Mutations in a nanobody designed against a PKHD-type hydroxylase

The target was the PKHD-type hydroxylase PCC8801_2196 from Rippkaea orientalis.

Target sequence: MILTINEVLTSSELNKLLDGLSRAPFVDGKTTAGWHAKLVKNTVQLDKNSQEWKKAENIVKTALDRNMLLKMAVLPKRIHSLLFSRYETGMSYGSHVDNGFMGGQEFWRSDVSFTLFLTSPDSYKGGELVIEMTEGERIYKLEAGSMIVYPSSFLHRVETVTDGVRLVVVGWIESLVRDPSEREFLFDLDTVRRSIFTKEGKSLEFDILSKTYANLLRKWGK

Starting nanobody, numbered sequentially along its chain: EVQVVESGGGLVQPGGSLRLSCAASGFSSGEVILLLGWYRQAPGNQHERVAIILITGNTFYPDSVKGRFTISRDNAKNTGYLQMNSLKSEDTAVYYCATLVLSGGDPPQIYWGQGTQVTVSS

In silico complex, binder last:
């Protein structure tokens, strides 16, 4: 399931984040790429040892932790391995798949990838996120403060930025539910049971759906 | 507060087509349309559901319109659409868009548009 989430950051949060990043130290993006991904990675990213990194991380995690759509759709257990990535004119990231585990010796699963856009799509040219699927490609270039989530199992790339600056937050989510199809089933079920509650209040149908939802979550949850 | 506005209704001959739009605006931070539906009401009748689309893209239709109507949505623009093909006189009604909106409070809220008239007549 690929899902776009509008306005993850408030205007205030976005402005604080951009201001904090505007003079922050950025280093070569290859430092966090695996052995074959770094052959195609041409980016810079916020130095994780900088004072700005911890402040920026806190703003982003606070916004993600409150987002109910993210909770319903992704069922986050752990949001991890955040990168503040910058693409200047001429930069790109060729086709790759993300690592299955992250966090070194912690072995956190990368079940879901996200990209949170920080610069307006009108402020730069190129820089589209392209998700490579068996049935074709999907292309994303979202408004500042908006996010896309997608299964980490897909090949993806970022097209060359030909003008301006693309600034994004990327990160990974270990989900309570490992399988993307099971997450979609739970999300649709949760959506429908909430619709029934809004129309009718607490009912037998709502109770049966809620029981089914809870027991599927117990069955599939890790 | 979320506001919903339909457009694209009008007069069309039997066998013709129309495309309705449902534009939603006025969202607070974090609000999202979980489910978008099209409903219709002819004079003297109760409203009937003619299409539903979930935020996941899954769609559902009653038999009366299946194969003729197609619902779609653009999540980034908070907009839904109803493509109505092979229109029949029986499709004459006021068409309403309804949105189920997730907000910070539970349960979600439902917002209705004012309706757009569709008339299928010779």
């Amino acid at each position: 399931m690929i899902l776009t989430i509008n306005e993850v950051l408030t205007s205030s949060e976005l402005n604080k984040l951009l201001d904090g990043l505007s003079r922050a130290p950025f280093v070569d993006g290859k430092t966090t790429a695996g052995w074959h991904a770094k052959l195609v990675k041409n980016t810079v990213q916020l130095d994780k040892n900088s004072q700005e990194w911890k402040k920026a991380e806190n703003i982003v995690k606070t916004a993600l932790d409150r987002n109910m759509l993210l909770k319903m759709a992704v069922l986050p257990k752990r949001i991890h391995s955040l990168l503040f990535s910058r693409y200047e004119t001429g930069m790109s990231y060729g086709s790759h798949v993300d690592n299955g585990f992250m966090g070194g010796q912690e072995f956190w699963r990368s079940d879901v990838s996200f990209t949170l856009f920080l610069t307006s799509p009108d402020s730069y040219k190129g820089g589209e996120l392209v998700i490579e699927m068996t049935e074709g490609e999907r292309i994303y270039k979202l408004e500042a403060g908006s996010m896309i989530v997608y299964p980490s199992s897909f090949l993806h790339r970022v097209e060359t930025v030909t003008d301006g600056v693309r600034l994004v937050v990327v990160g990974w989510i270990e989900s309570l539910v490992r399988d993307p199809s099971e997450r979609e089933f739970l999300f649709d079920l949760d959506t429908v049971r909430r619709s029934i509650f809004t129309k009718e209040g607490k009912s037998l149908e709502f109770d049966i759906l809620s029981k089914t939802y809870a027991n599927l979550l117990r069955k599939w949850g890790k | 507060e979320v506001q919903v506005v339909e457009s694209g209704g009008g007069l069309v001959q039997p066998g013709g087509s129309l495309r309705l739009s449902c534009a939603a605006s006025g969202f607070s931070s974090g609000e999202v349309i979980l489910l978008l539906g099209w409903y219709r009401q002819a004079p003297g009748n109760q409203h009937e559901r003619v299409a539903i689309i979930l935020i996941t893209g899954n769609t559902f239709y009653p038999d009366s319109v299946k194969g003729r109507f197609t619902i779609s949505r653009d999540n980034a623009k908070n907009t839904g659409y109803l493509q109505m093909n092979s229109l029949k006189s029986e499709d004459t009604a006021v068409y309403y868009c309804a949105t189920l909106v997730l907000s910070g409070g539970d349960p979600p809220q439902i917002y209705w548009g004012q309706g757009t008239q569709v008339t299928v007549s010779s």

All structures and binding outcomes were predicted, and none was measured.

The first mutant changed D to Q at position 106 of the binder, in CDR3, where the aspartate formed a salt bridge with target R194. Its predicted affinity matched that of the starting design, which remained the incumbent, or best design so far. The glutamine found no stable partner, so the salt bridge appeared dispensable.

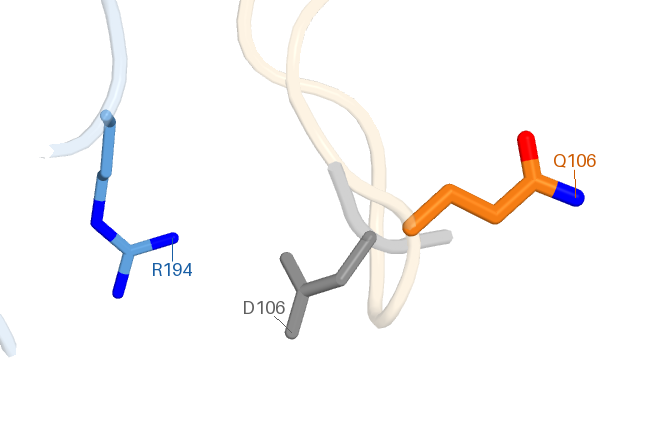
D to Q at position 106 beside target R194, with the old side chain gray, the new one orange and the target blue. Here and below, any dashes link polar atoms that lie close in one sampled model; some don't hold up in repeat predictions, and the text doesn't count them.

The second mutant combined S to P at position 29 (CDR1) with T to S at position 56 (CDR2). S29 had grazed target E7 and T10, while T56 lay against target M1, F187 and D188 and hydrogen-bonded to D188. Modelling suggested better binding, and both mutations were carried forward. S56 kept F187 and the hydrogen bond, whereas P29 made no lasting contact. The contacts did not explain the gain, although proline may have usefully stiffened CDR1.

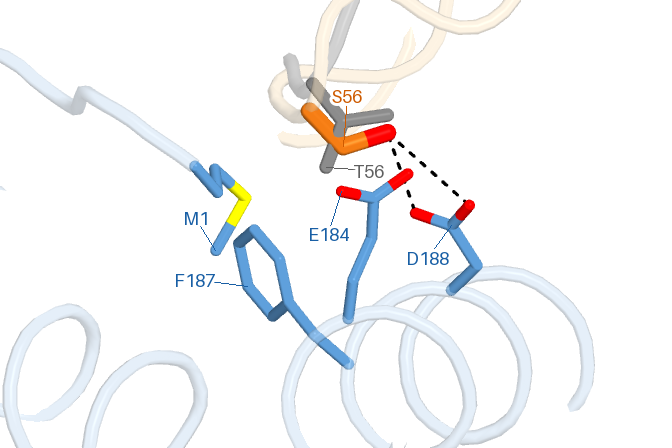
T to S at position 56, with target M1, E184, F187 and D188.

In CDR3, P to T at position 108 was paired with Q to N at position 109. P108 rested on target R194 and bonded through its backbone to target T198, which Q109 only brushed. The change seemed to do nothing for predicted binding and was set aside. T108 added hydrogen bonds to T198 and the backbone of R194, but these may only have replaced bonds to water.

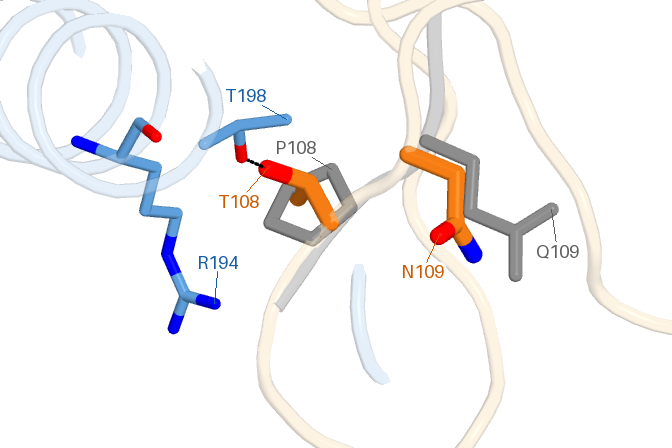
P to T at position 108 and Q to N at position 109, with target R194 and T198.

The next mutant carried V to T at position 32, a CDR1 site touching target L69, and P to S at position 108, beside target R194 and T198. Computed binding moved neither up nor down, and the incumbent stood. T32, similar in shape to valine, still met L69. S108 lost the packing against R194 but kept the backbone bond to T198, suggesting that the proline ring was not essential.

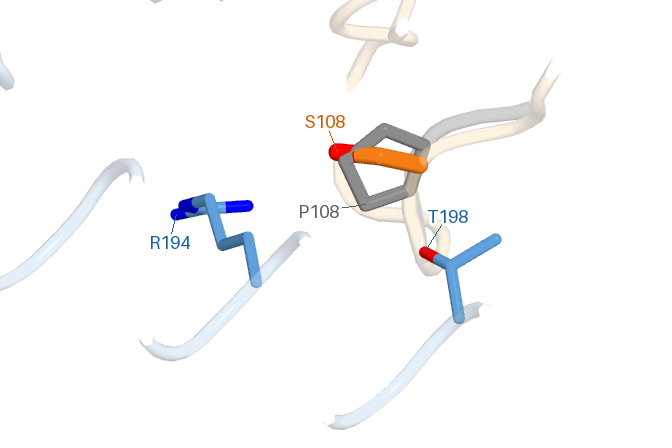
P to S at position 108, with target R194 and T198.

Adjacent CDR3 residues were then mutated, P to L at position 107 and P to Y at position 108. The former had contacted target F197, and the latter target R194 and T198. Predicted affinity was lower than the incumbent's, and the pair was discarded. L107 had no stable contact, and Y108 reached both old partners but lost the backbone bond. Binder L34 also parted from target M72, and binder S56 from target F187. Replacing both prolines with larger residues may have reshaped the loop and shifted the binder.

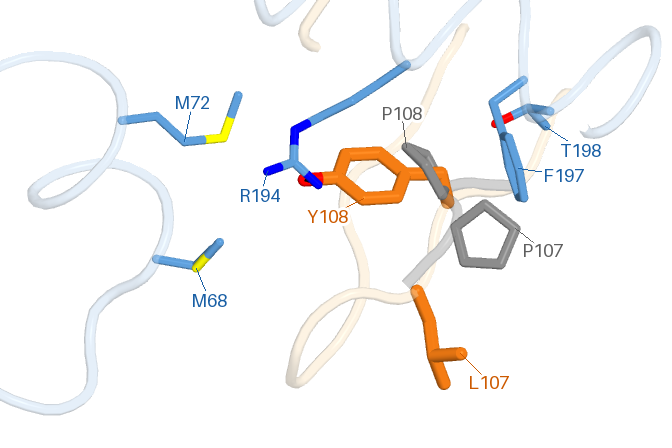
P to L at position 107 and P to Y at position 108, with target M68, M72, R194, F197 and T198.

Another CDR3 mutant joined D to Y at position 106 with I to Y at position 110. In the incumbent, D106 had no steady partner, while I110 lay against target T198 and K199. The calculation suggested unchanged binding, and neither mutation was kept. Y106 remained unengaged, and Y110 preserved the packing and added a hydrogen bond to target S195. There was apparently room for a ring, but little reward for it.

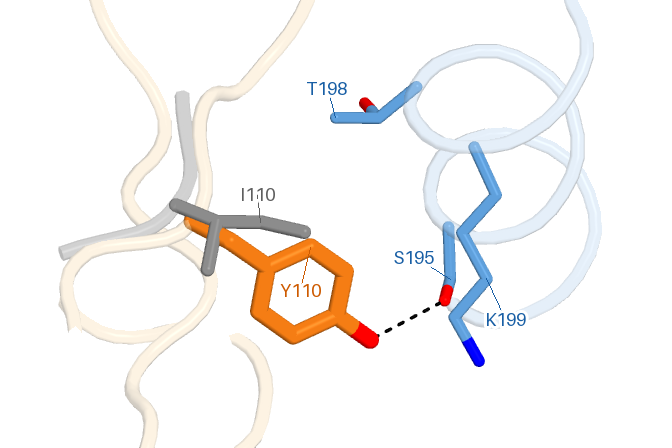
I to Y at position 110, with target S195, T198 and K199.

The mutation L to Y at position 35 altered a CDR1 residue that lightly touched target T191 and S195. It seemed to hurt predicted binding, so leucine stayed. The tyrosine made only glancing contact with those residues and target K199. Some contacts formed elsewhere, but hydrogen bonds from binder N58 to target E184 and from binder A76 to target N6 disappeared. The larger ring may have displaced the binder without gaining a firm hold itself.

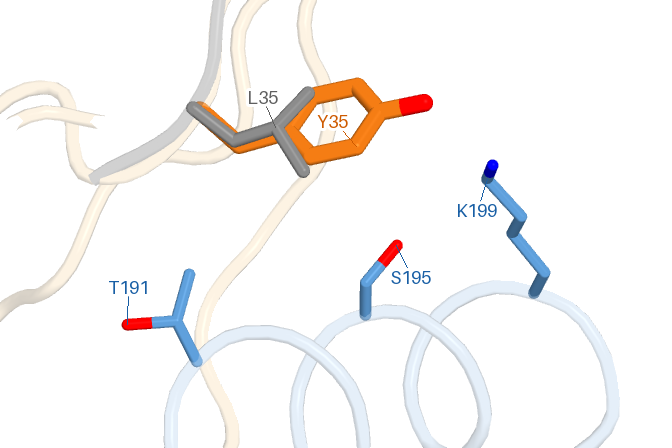
L to Y at position 35, with target T191, S195 and K199.

Next, G to S at position 30 in CDR1 accompanied the reversion S to T at position 56. G30 had no stable contact, while S56 touched target F187 and hydrogen-bonded to target D188. In the model, binding moved in neither direction, and the incumbent was retained. S30 found no partner, and T56 kept the bond while packing more widely, against target M1, E184, F187 and D188. Either small hydroxyl residue seemed adequate, hinting that the earlier gain owed something to P29, although no mutant isolated it.

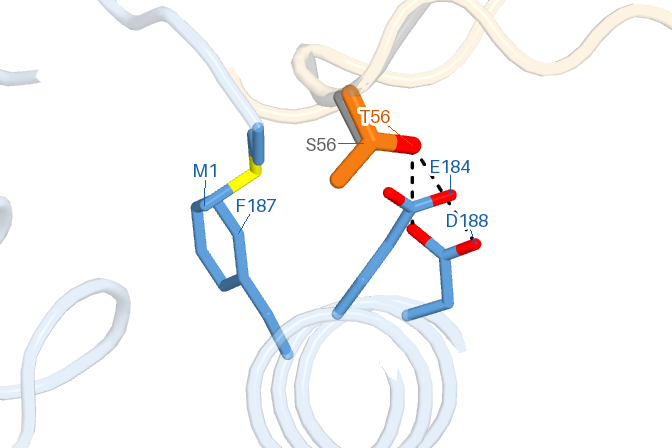
S to T at position 56, with target M1, E184, F187 and D188.

In CDR2, I to Y at position 55 was combined with N to Y at position 58. I55 occupied a hydrophobic patch formed by target L3, L69 and F187, and N58 hydrogen-bonded to target E184 and D188. Predicted affinity appeared the same as the incumbent's, and the pair was not adopted. Y55 held the patch and bonded to the backbone of target T4, whereas Y58 lost the asparagine's bonds. A gain at one site may have cancelled a loss at the other.

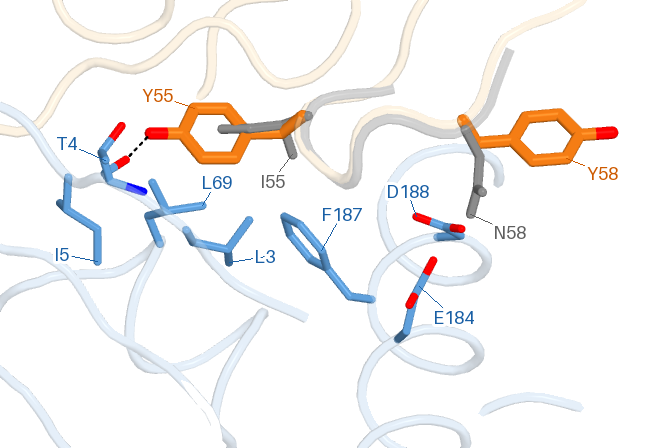
I to Y at position 55 and N to Y at position 58, with target L3, T4, L69, E184, F187 and D188.

The mutation I to E at position 110 placed a charge where isoleucine had leaned on target T198 and K199. Modelling suggested slightly better binding, and this mutant became the incumbent. E110 exchanged that packing for a salt bridge with K199. As nothing else was mutated, pairing the carboxylate with the positively charged lysine was the likely source of the small gain.

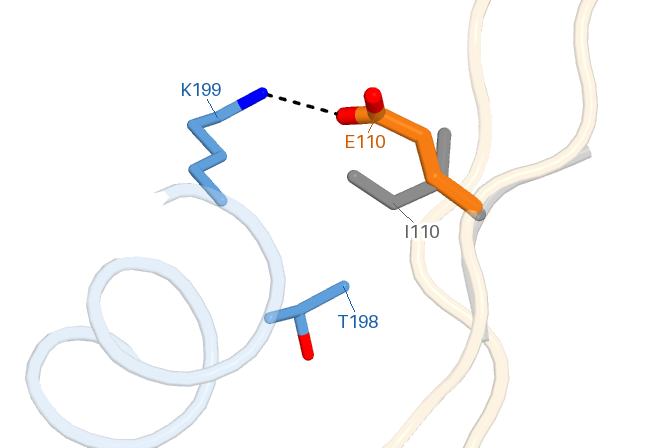
I to E at position 110, with target T198 and K199.

The following mutant carried G to S at position 30 and G to P at position 104. G30 lacked a steady partner, and G104, in CDR3, skimmed target M68. The change seemed to weaken predicted binding and was dropped. S30 remained free, while P104 settled against M68 and binder L102 lost its contact there. Glycine permits backbone shapes that other residues disfavor, so either loop may have been strained.

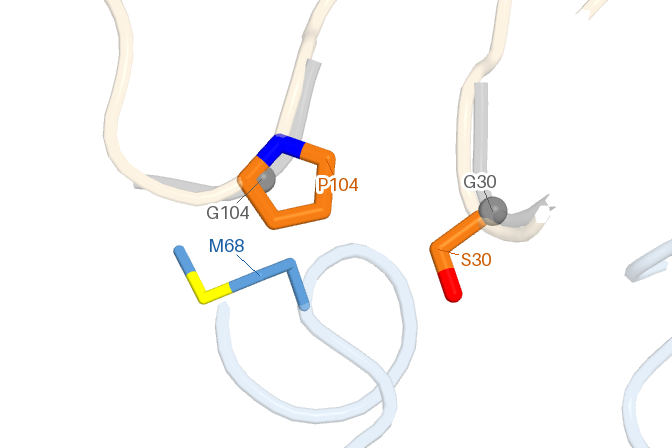
G to P at position 104 and G to S at position 30, with target M68.

A triple mutant brought together V to T at position 32, I to L at position 55 and P to T at position 108. On the target, V32 had touched L69, I55 the patch of L3, L69 and F187, and P108 both R194 and T198. Computed binding moved slightly upward, and all three were carried forward. Those contacts survived, and T108 added hydrogen bonds to T198 and the R194 backbone. Binder L34, L35 and L102 gained packing against target F187, T191 and L69, respectively. Both threonines had appeared in neutral mutants, so the apparently closer fit could have come from L55 or from the combination.

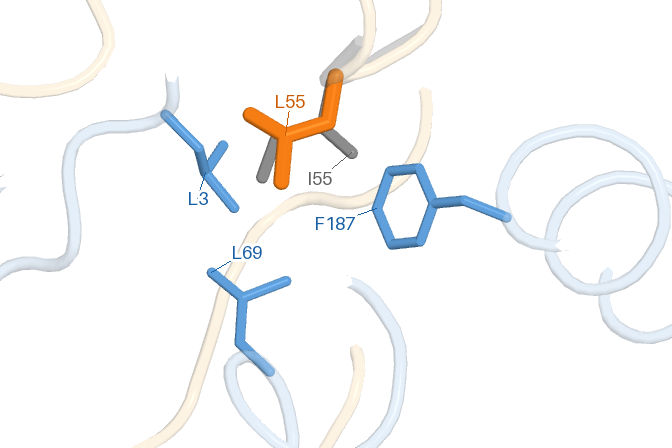
I to L at position 55, with target L3, L69 and F187.

The mutation G to S at position 30 was then made alone, at a site still without a stable contact. Expected affinity equalled the incumbent's, and glycine was retained. The serine merely brushed target N6 and E7, consistent with a peripheral position of little influence by itself.

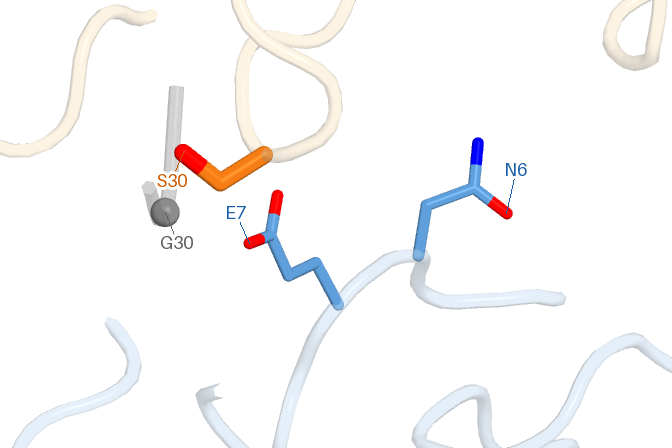
G to S at position 30, with target N6 and E7.

Another mutant paired S to P at position 28, an unengaged CDR1 site, with L to G at position 102, where the CDR3 leucine lay against target M68 and L69. The calculation indicated unchanged binding, and the incumbent stood. Neither new residue held a contact, but binder S103 and G104 formed backbone hydrogen bonds with target L69 and R194, respectively. A more flexible loop may thus have compensated for the lost hydrophobic packing.

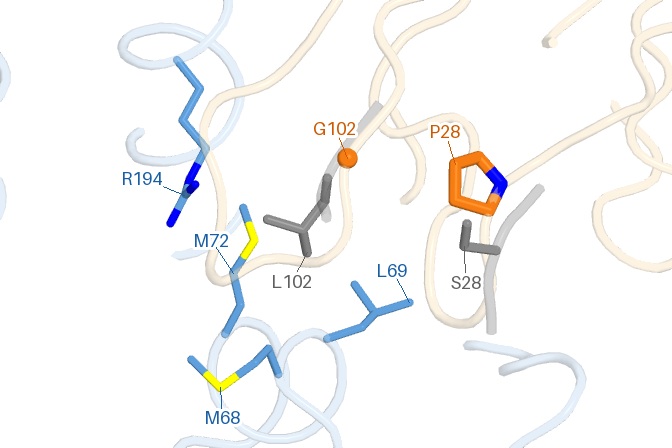
L to G at position 102 and S to P at position 28, with target M68, L69, M72 and R194.

Next came S to T at position 56 with E to L at position 110. S56 had hydrogen-bonded to target D188, and E110 had formed the salt bridge with target K199. The change seemed to hurt in the prediction and was rejected. T56 kept its bond and added packing, but L110 only grazed target T198. Since threonine had been tolerated at position 56 before, the lost charge pair was the likelier cause.

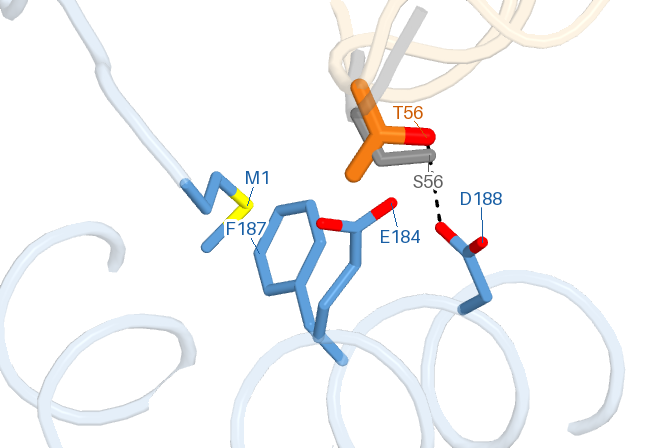
S to T at position 56, beside target M1, E184, F187 and D188.

Within CDR3, G to P at position 104 was combined with Q to N at position 109, at sites in faint contact with target M68 and T198, respectively. Modelled binding neither rose nor fell, and neither mutation was kept. Both contacts remained faint. Proline was therefore tolerable at position 104, and the earlier loss probably depended on the accompanying mutation or the surrounding sequence.

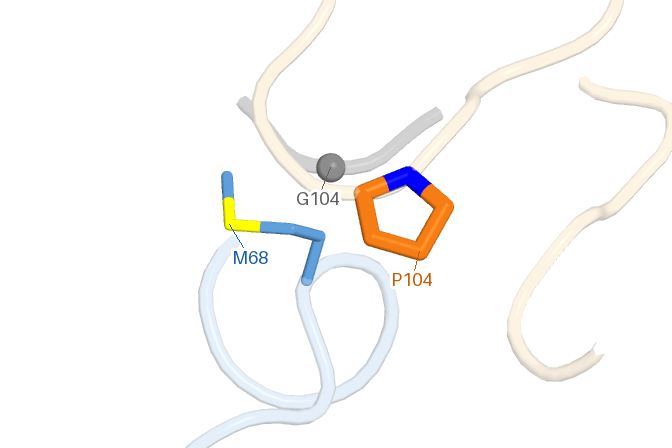
G to P at position 104, with target M68.

A further mutant joined G to S at position 30 with P to T at position 107. G30 had no steady partner, and P107 rested against target F197. Predicted affinity was slightly higher than the incumbent's, and both mutations were adopted. S30 only skimmed target N6 and E7, and T107 left F197 for a light touch on target R194. Binder P29, L102 and D106 gained packing against target E7, M72 and M68, respectively, while other contacts were lost. Because S30 alone had been neutral, T107 or the pairing probably mattered, perhaps by letting the loops resettle.

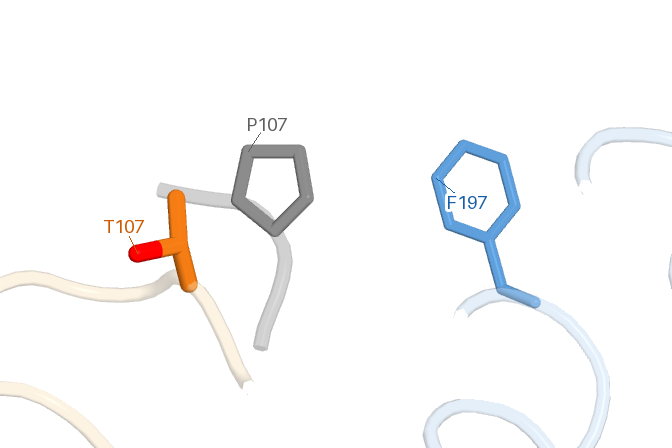
P to T at position 107, with target F197.

The mutation P to Q at position 29 was then tested with T to W at position 108. P29 lay against target E7, while T108 touched target R194 and hydrogen-bonded to target T198. Modelling suggested no change in binding, and the incumbent remained. Q29 bonded to the backbone of target E7 and L9, and W108 kept the threonine's partners while reaching target F197. The added contacts may have been offset by the cost of ordering larger side chains.

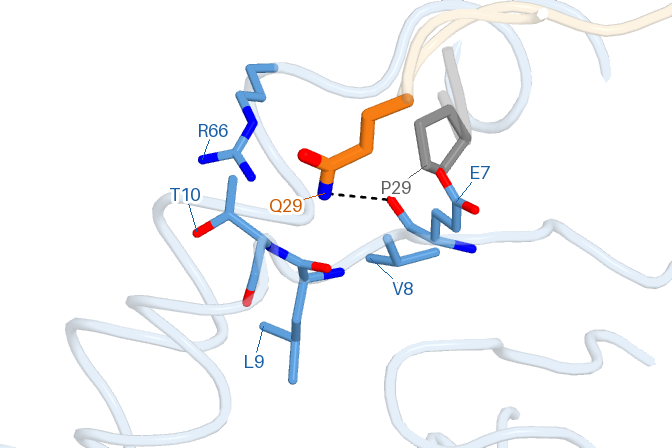
P to Q at position 29, with the old binder laid onto the new pose, beside target E7, V8, L9, T10 and R66.

The best design overall carried the new residues P29, S30, T32, L55, S56, T107, T108 and E110. It was predicted to bind far better than the starting nanobody, and its interface was modelled with confidence.

Final sequence: EVQVVESGGGLVQPGGSLRLSCAASGFSPSETILLLGWYRQAPGNQHERVAIILLSGNTFYPDSVKGRFTISRDNAKNTGYLQMNSLKSEDTAVYYCATLVLSGGDTTQEYWGQGTQVTVSS

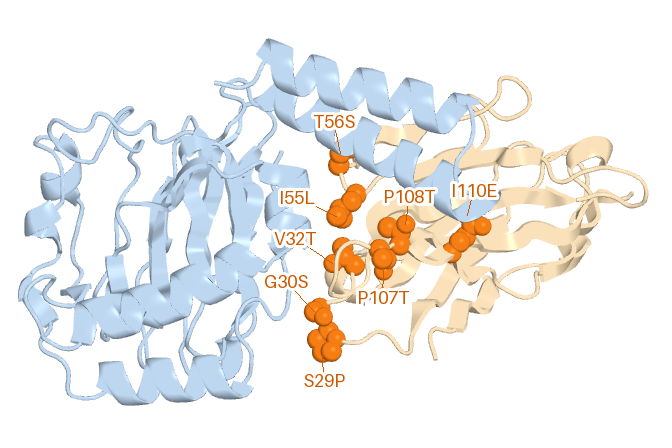
The final complex, with the target pale blue, the binder pale orange and side chains that differ from the start as orange spheres.

Taken together, the predictions favored a binder that matched the target's hydrophobic surface with aliphatic side chains: L55 against target L3, L69 and F187, L34 against target M72, and L102 against target M68, L69 and M72, although the loop could compensate for losing L102. Valine or threonine at binder position 32 served equally against target L69. Along the target's helical surface from E184 to K199, the favored binder offered a small hydroxyl residue at position 56 and asparagine at 58 for the acidic residues, leucines at 35 and 100 for packing, and threonine at 108, a fairly tolerant site, beside target R194 and T198. Glutamate at position 110, opposite target K199, gave the only gain traced to a single mutation, and it was slight.

The predictions disfavored tyrosine at binder position 35 and, on the evidence of double mutants, leucine in place of E110, leucine and tyrosine together at 107 and 108, and serine at 30 combined with proline at 104. Larger aromatic residues and extra hydrogen bonds often added contacts without improving predicted binding.